The starting design was an 83-residue helical minibinder that lay with its first two helices against a bacterial DNA methyltransferase, or possibly one domain of it.

Target sequence: MNRKTLFNRYLLNLTEVARRGDAREESFYTSLEDLLEQVAQATGRAHVHVTTLPKSTEAGNPDFRLWNGTDSIIGYIEAKNPVQENLDHIETSEQLHRYRWTFPNLILTNFLEFRLYRDGELVDSVLAARPYVLNQLRAAPPLENADKLWDLLERALAESK

Starting binder: SMELKKQLEELKEKLDEQMNEIAEFFRNQGKSKEELYKFLKKWFDNQSIVKVEDFKEAGYDPEEVKNALKKFFREVIKEKLNQ

On binder helix 1, Glu21 formed a salt bridge with target Arg19, and Phe25 rested against Gln136 and Leu137. Helix 2 ran from the target's Val133 and the loop holding Pro142 and Leu143 to a helical face bearing Thr5, Asn8, Arg9 and Leu12. All structures and effects described here were computed, not measured, by comparing predicted interfaces. Each candidate was compared with the template, meaning the best design up to that point.

The first candidate combined F26R and F39M. Binder Phe26 had no stable target contact, while Phe39 lay against target Val133 and Pro142. The pair was predicted to weaken binding greatly and was dropped. No reliable pose emerged. Removing two aromatic rings may have disturbed the interface, the binder's own packing, or both.

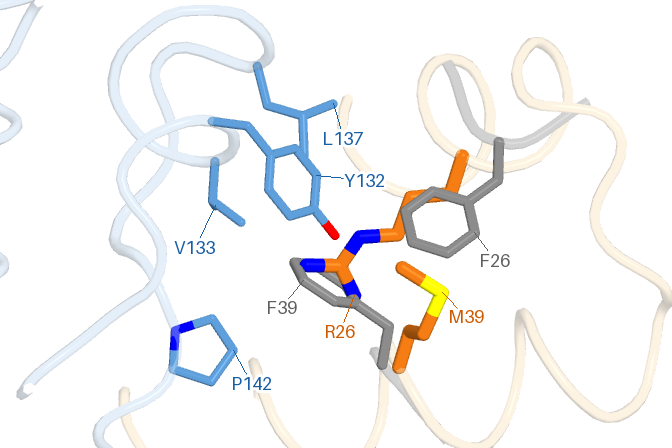
F39M and F26R, overlaid on the template's pose near target Val133 and Pro142, with old side chains gray, new ones orange and target residues blue. In every panel, a dashed line is a polar contact in that particular model; the text goes by what most predictions agree on, which may be fewer bonds.

Next came F25Y and N82S. Binder Phe25 touched target Gln136 and Leu137, whereas Asn82, on helix 3, had no lasting partner. The mutations left predicted complex formation essentially unaffected, so the template stayed. Tyr25 kept both contacts and hydrogen-bonded to Gln136, Ser82 stayed out of contact, and binder Ile22 reached target Ala139. Keeping the ring probably preserved the fit, but the extra hydrogen bond brought no evident gain.

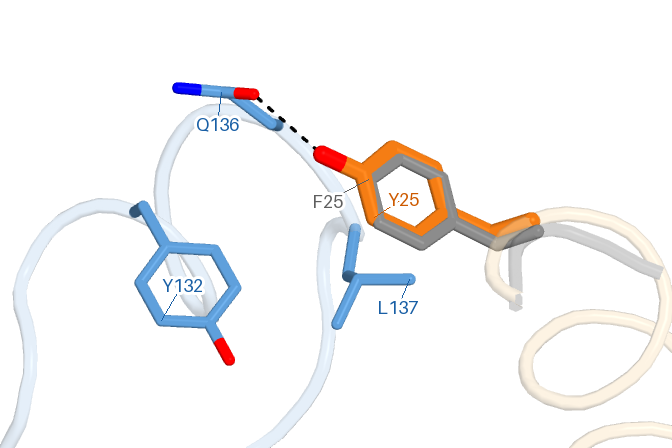
F25Y beside target Tyr132, Gln136 and Leu137.

K42F and D54L replaced two charges with hydrophobic groups. Binder Lys42 had lain against target Pro142 and hydrogen-bonded to the Leu143 backbone, and Asp54 had paired with Arg9. Engineered into the template, they loosened predicted binding sharply and were discarded. The complex could not be modelled with confidence. Neither new side chain could supply its predecessor's polar bond, a plausible cause.

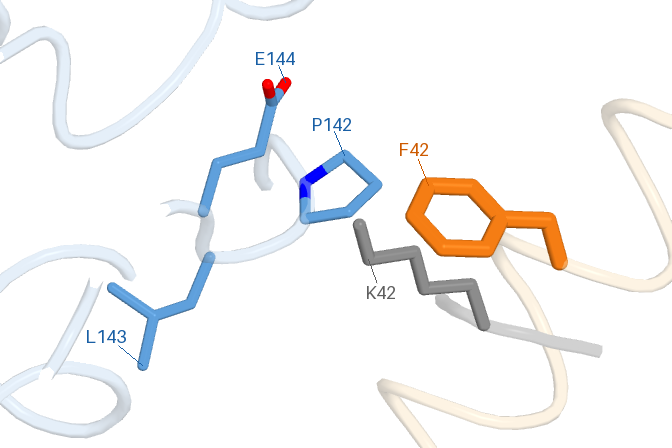
K42F near target Pro142, Leu143 and Glu144.

F25M and N46Y altered the binder residues touching target Gln136 and Leu137, and Asn8, respectively. Together they greatly weakened modelled binding and were not kept. No dependable pose was available to explain this, though losing the ring at 25 or crowding position 46 could have contributed.

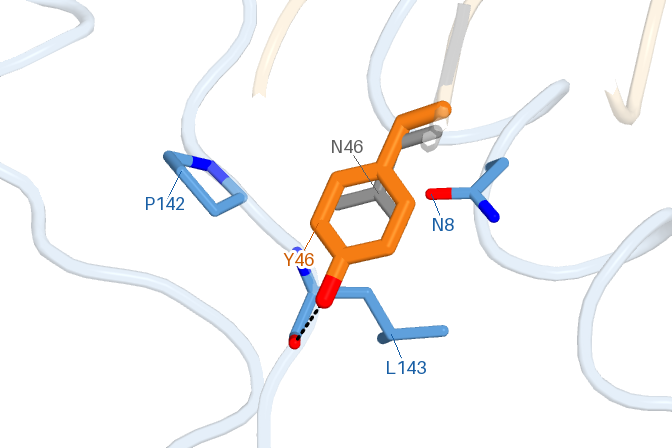
N46Y among target Asn8, Pro142 and Leu143.

E21K and E53N removed two binder acids, Glu21 from its bridge with target Arg19 and Glu53 from beside Thr5. This candidate was predicted to disfavor complex formation and was set aside. Asn53 still touched Thr5, but Lys21 had no consistent partner. Making the binder more positive probably suited this arginine-bearing surface poorly.

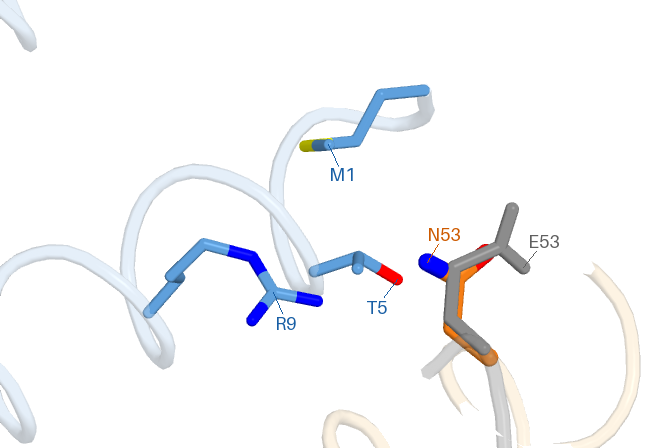
E53N with target Met1, Thr5 and Arg9.

Another candidate paired Q29K with N46D. Binder Gln29 had made no regular contact, and Asn46 sat against target Asn8. Built into the template, the pair tightened predicted binding substantially, and this became the new template. Asp46 kept Asn8 and added a hydrogen bond to the Leu143 backbone, while Lys29 merely grazed Gln136. Binder Ile22 also gained contact with target Leu137, and Ile49 with Lys4. A carboxylate is a good acceptor for a backbone NH, making Asp46 the likelier contributor, although the mutations were not separated.

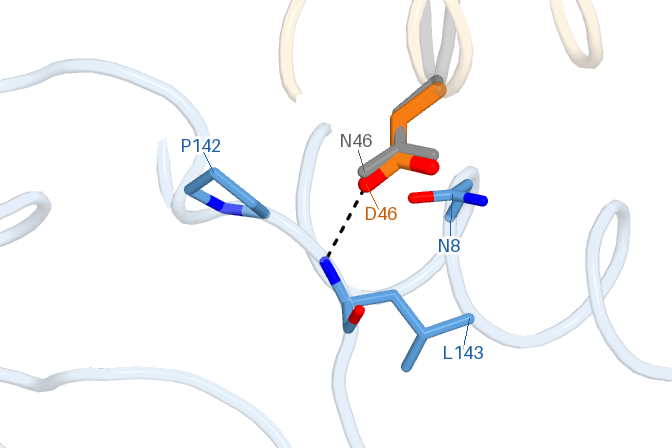
N46D with target Asn8, Pro142 and Leu143.

E53D shortened the binder acid resting on target Thr5. It strengthened computed binding and was carried forward. Asp53 retained Thr5 and formed a salt bridge with Arg9, while binder Glu57 lost its own bridge to that arginine. The shorter side chain apparently placed its charge better for Arg9, enough to outweigh the loss.

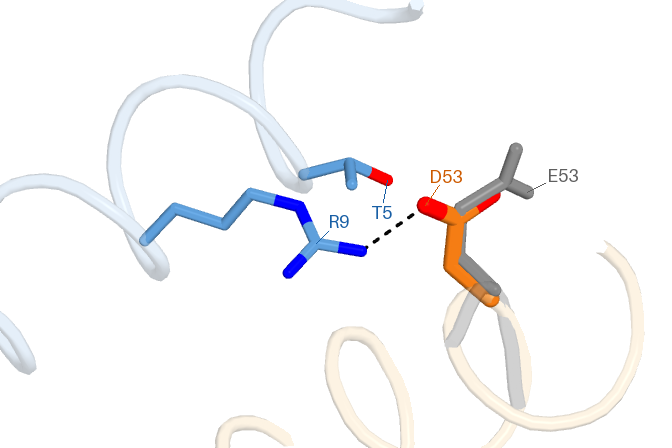
E53D next to target Thr5 and Arg9.

K42Q and D54K changed the binder's link to target Pro142 and Leu143 and one of its bridges to Arg9. They were expected to disfavor complex formation strongly and were rejected. Gln42 still touched Pro142 but lost the backbone hydrogen bond. Lys54 only brushed Arg9 and Leu12, and binder Glu57 resumed its bridge to Arg9. The missing bond and the reversed charge beside an arginine could each have been costly.

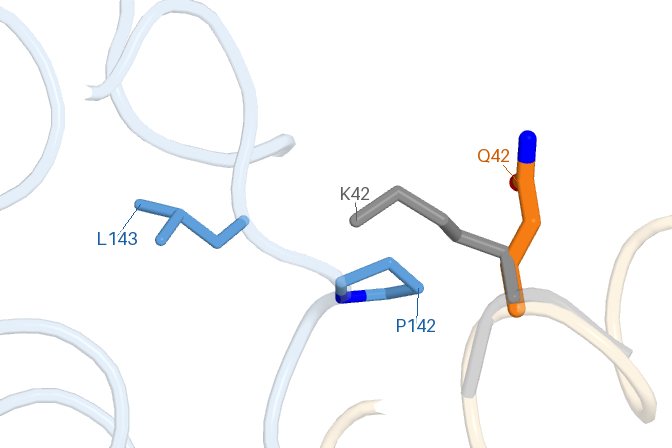
K42Q against target Pro142 and Leu143.

D46E lengthened the binder acid that touched target Asn8 and bonded to the Leu143 backbone. Introduced into the template, it loosened modelled binding markedly, so Asp46 stayed. Glu46 kept both interactions and also touched Pro142, but binder Ile49 lost target Lys4. These contacts hardly explain so large an effect. Possibly the extra methylene pushed helix 2 out of position.

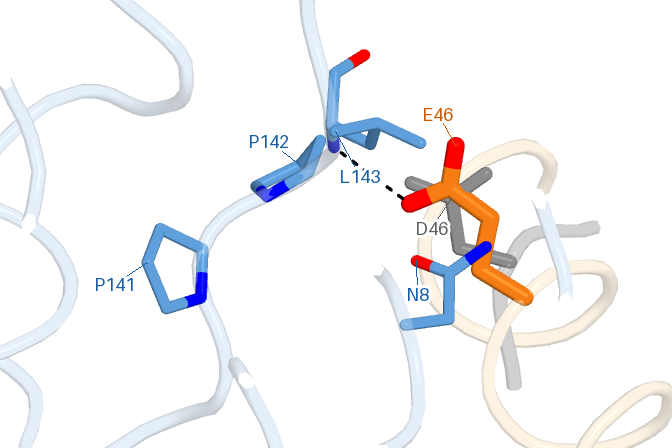
D46E amid target Asn8, Pro141, Pro142 and Leu143.

I22M and F25L followed. Binder Ile22 lay on target Leu137, and Phe25 by now covered Tyr132, Gln136 and Leu137. The combination was predicted to weaken binding greatly and was abandoned. Met22 touched Ala139 instead, and Leu25 retained only Leu137, although binder Lys29 gained a hydrogen bond to Gln136. The substitutes probably covered this target helix less fully than a branched side chain and a broad ring had.

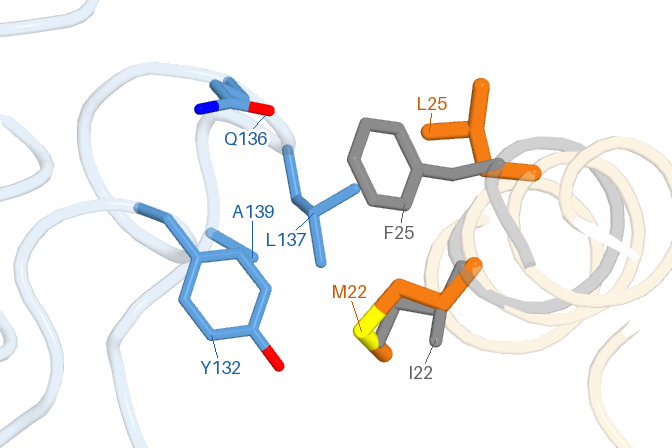
F25L and I22M facing target Tyr132, Gln136, Leu137 and Ala139.

D46L and I49K replaced the binder acid at target Asn8 and Leu143 and the isoleucine against Lys4 and Thr5. In the prediction they strongly disfavored complex formation, and neither was kept. The binder found no convincing placement. Leucine's side chain cannot hydrogen-bond, which may have mattered, but the contribution of Lys49 could not be separated.

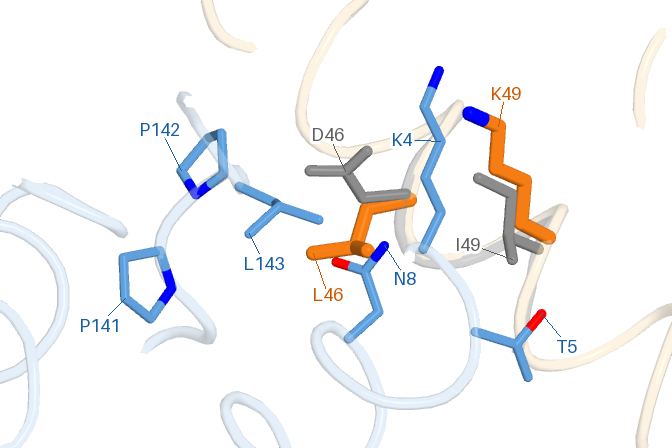
D46L and I49K, superimposed on the template's pose near target Lys4, Thr5, Asn8 and Leu143.

Q18E and I49L involved binder Gln18, which lacked a stable partner, and Ile49, still against target Lys4 and Thr5. Engineered into the template, they tightened predicted binding, and both were adopted. Glu18 formed a salt bridge with target Arg19, while Leu49 touched Lys4 alone. The new charge pair offers the readier explanation, though neither mutation was tested by itself.

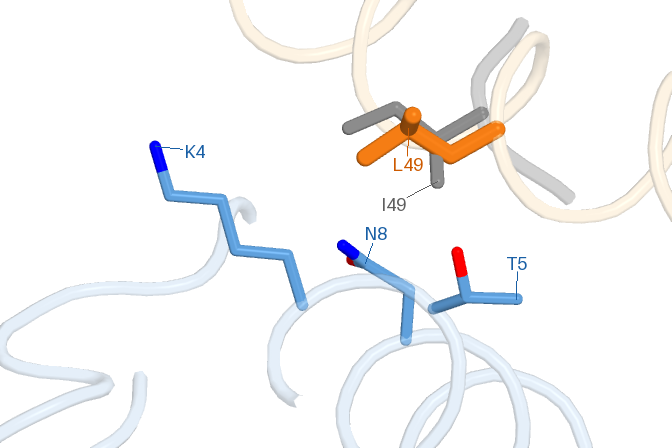
I49L beside target Lys4, Thr5 and Asn8.

L49R put a positive charge where binder Leu49 met target Lys4. It left computed binding about unchanged, and Leu49 was retained. Arg49 lay against Lys4 and Thr5 and hydrogen-bonded to Asn8, as binder Asp46 now also did. Repulsion from nearby Lys4 may have cancelled those gains.

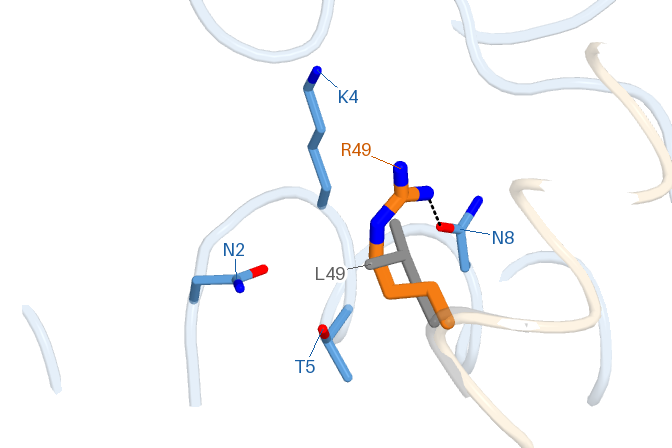
L49R with target Asn2, Lys4, Thr5 and Asn8.

K42F and D46E changed both binder residues bonded to the target's Leu143 backbone, which also touched Pro142 and Asn8, respectively. The pair was predicted to disfavor complex formation heavily and was dropped. No trustworthy pose resulted. D46E had already been damaging alone, so this said little about Phe42 itself.

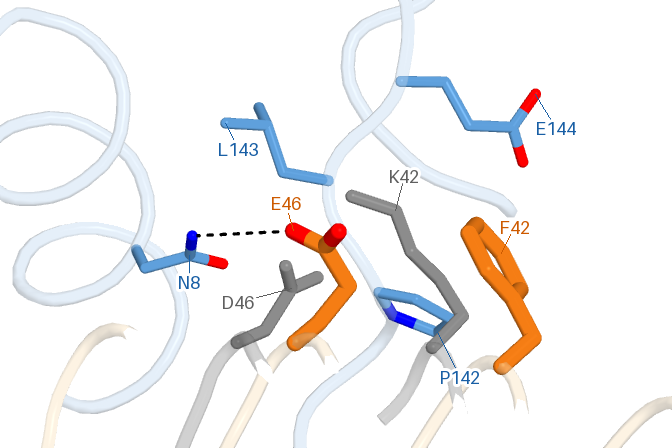
D46E and K42F around target Asn8, Pro142, Leu143 and Glu144.

F39Y and K42R were conservative mutations. Binder Phe39 contacted target Val133, Leu137 and Pro142, and Lys42 held Pro142 and the Leu143 backbone. Placed in the template, they loosened predicted binding severely and were discarded. Arg42 kept lysine's contacts, but Tyr39 lost Leu137. Binder Ile22 reached target Ala139, and Trp43 bonded to the Ala140 backbone. The contacts do not fully account for the drop, though a hydroxyl in a hydrophobic patch or the bulkier arginine may have fitted poorly.

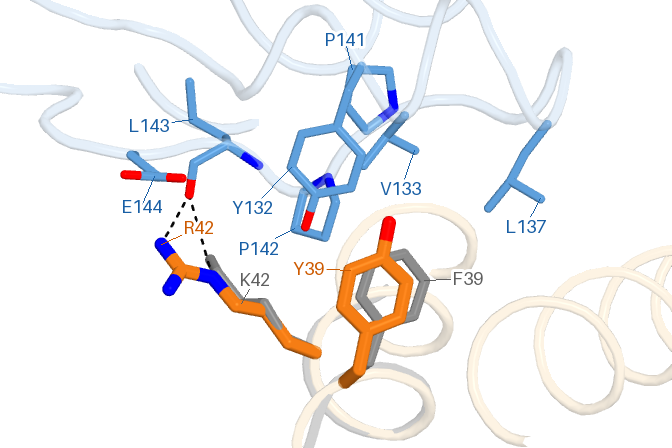
F39Y and K42R near target Val133, Leu137, Pro142 and Leu143.

I22V and V50M shrank binder Ile22, which touched target Leu137, and enlarged Val50, nestled among Asn8, Arg9 and Leu12. They greatly weakened modelled binding and were not adopted. With no credible pose, the cause remained uncertain. Valine may have left a gap, or methionine may have crowded the target helix.

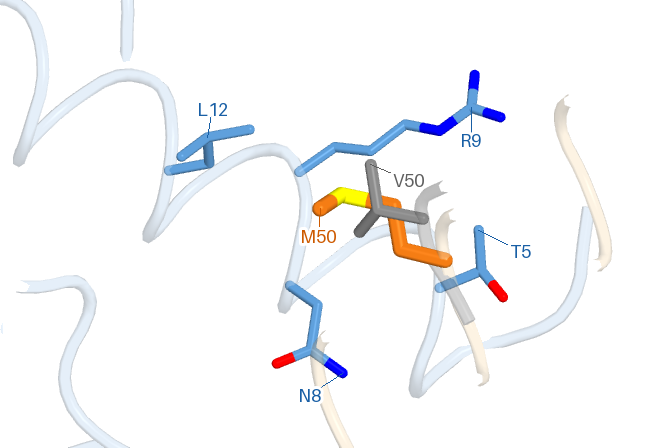
V50M against target Thr5, Asn8, Arg9 and Leu12.

The best design overall carried Q18E, Q29K, N46D, I49L and E53D. Its interface was modelled with confidence, and its predicted binding was far stronger than that of the starting design.

Final binder: SMELKKQLEELKEKLDEEMNEIAEFFRNKGKSKEELYKFLKKWFDDQSLVKVDDFKEAGYDPEEVKNALKKFFREVIKEKLNQ

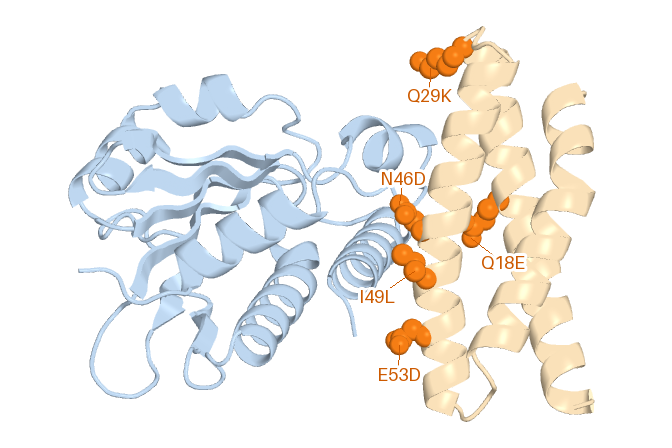
The final complex, with the target pale blue, the binder pale orange and side chains that differ from the start as orange spheres.

The predictions favored a binder that met the target's arginines with acids: Glu18 for Arg19, and Asp53 and Asp54 for Arg9. At the target's Leu143 backbone they favored hydrogen bonds from binder Lys42 and Asp46. Length mattered as well as charge, since single mutations showed aspartate outperforming glutamate at both 46 and 53.

For packing, they favored binder Ile22 on target Leu137, an aromatic ring at 25 over Gln136 and Leu137, Phe39 against Val133, Leu137 and Pro142, and compact Val50 beside Leu12. These preferences, like that for Lys42, rested on paired mutations and were less certain. Position 49 was more forgiving, accepting leucine or arginine.

The predictions argued against lysine in place of the acids facing arginines, larger residues at 46, replacing Lys42, and removing aromatic rings. Extra contacts alone did not reliably improve predicted binding.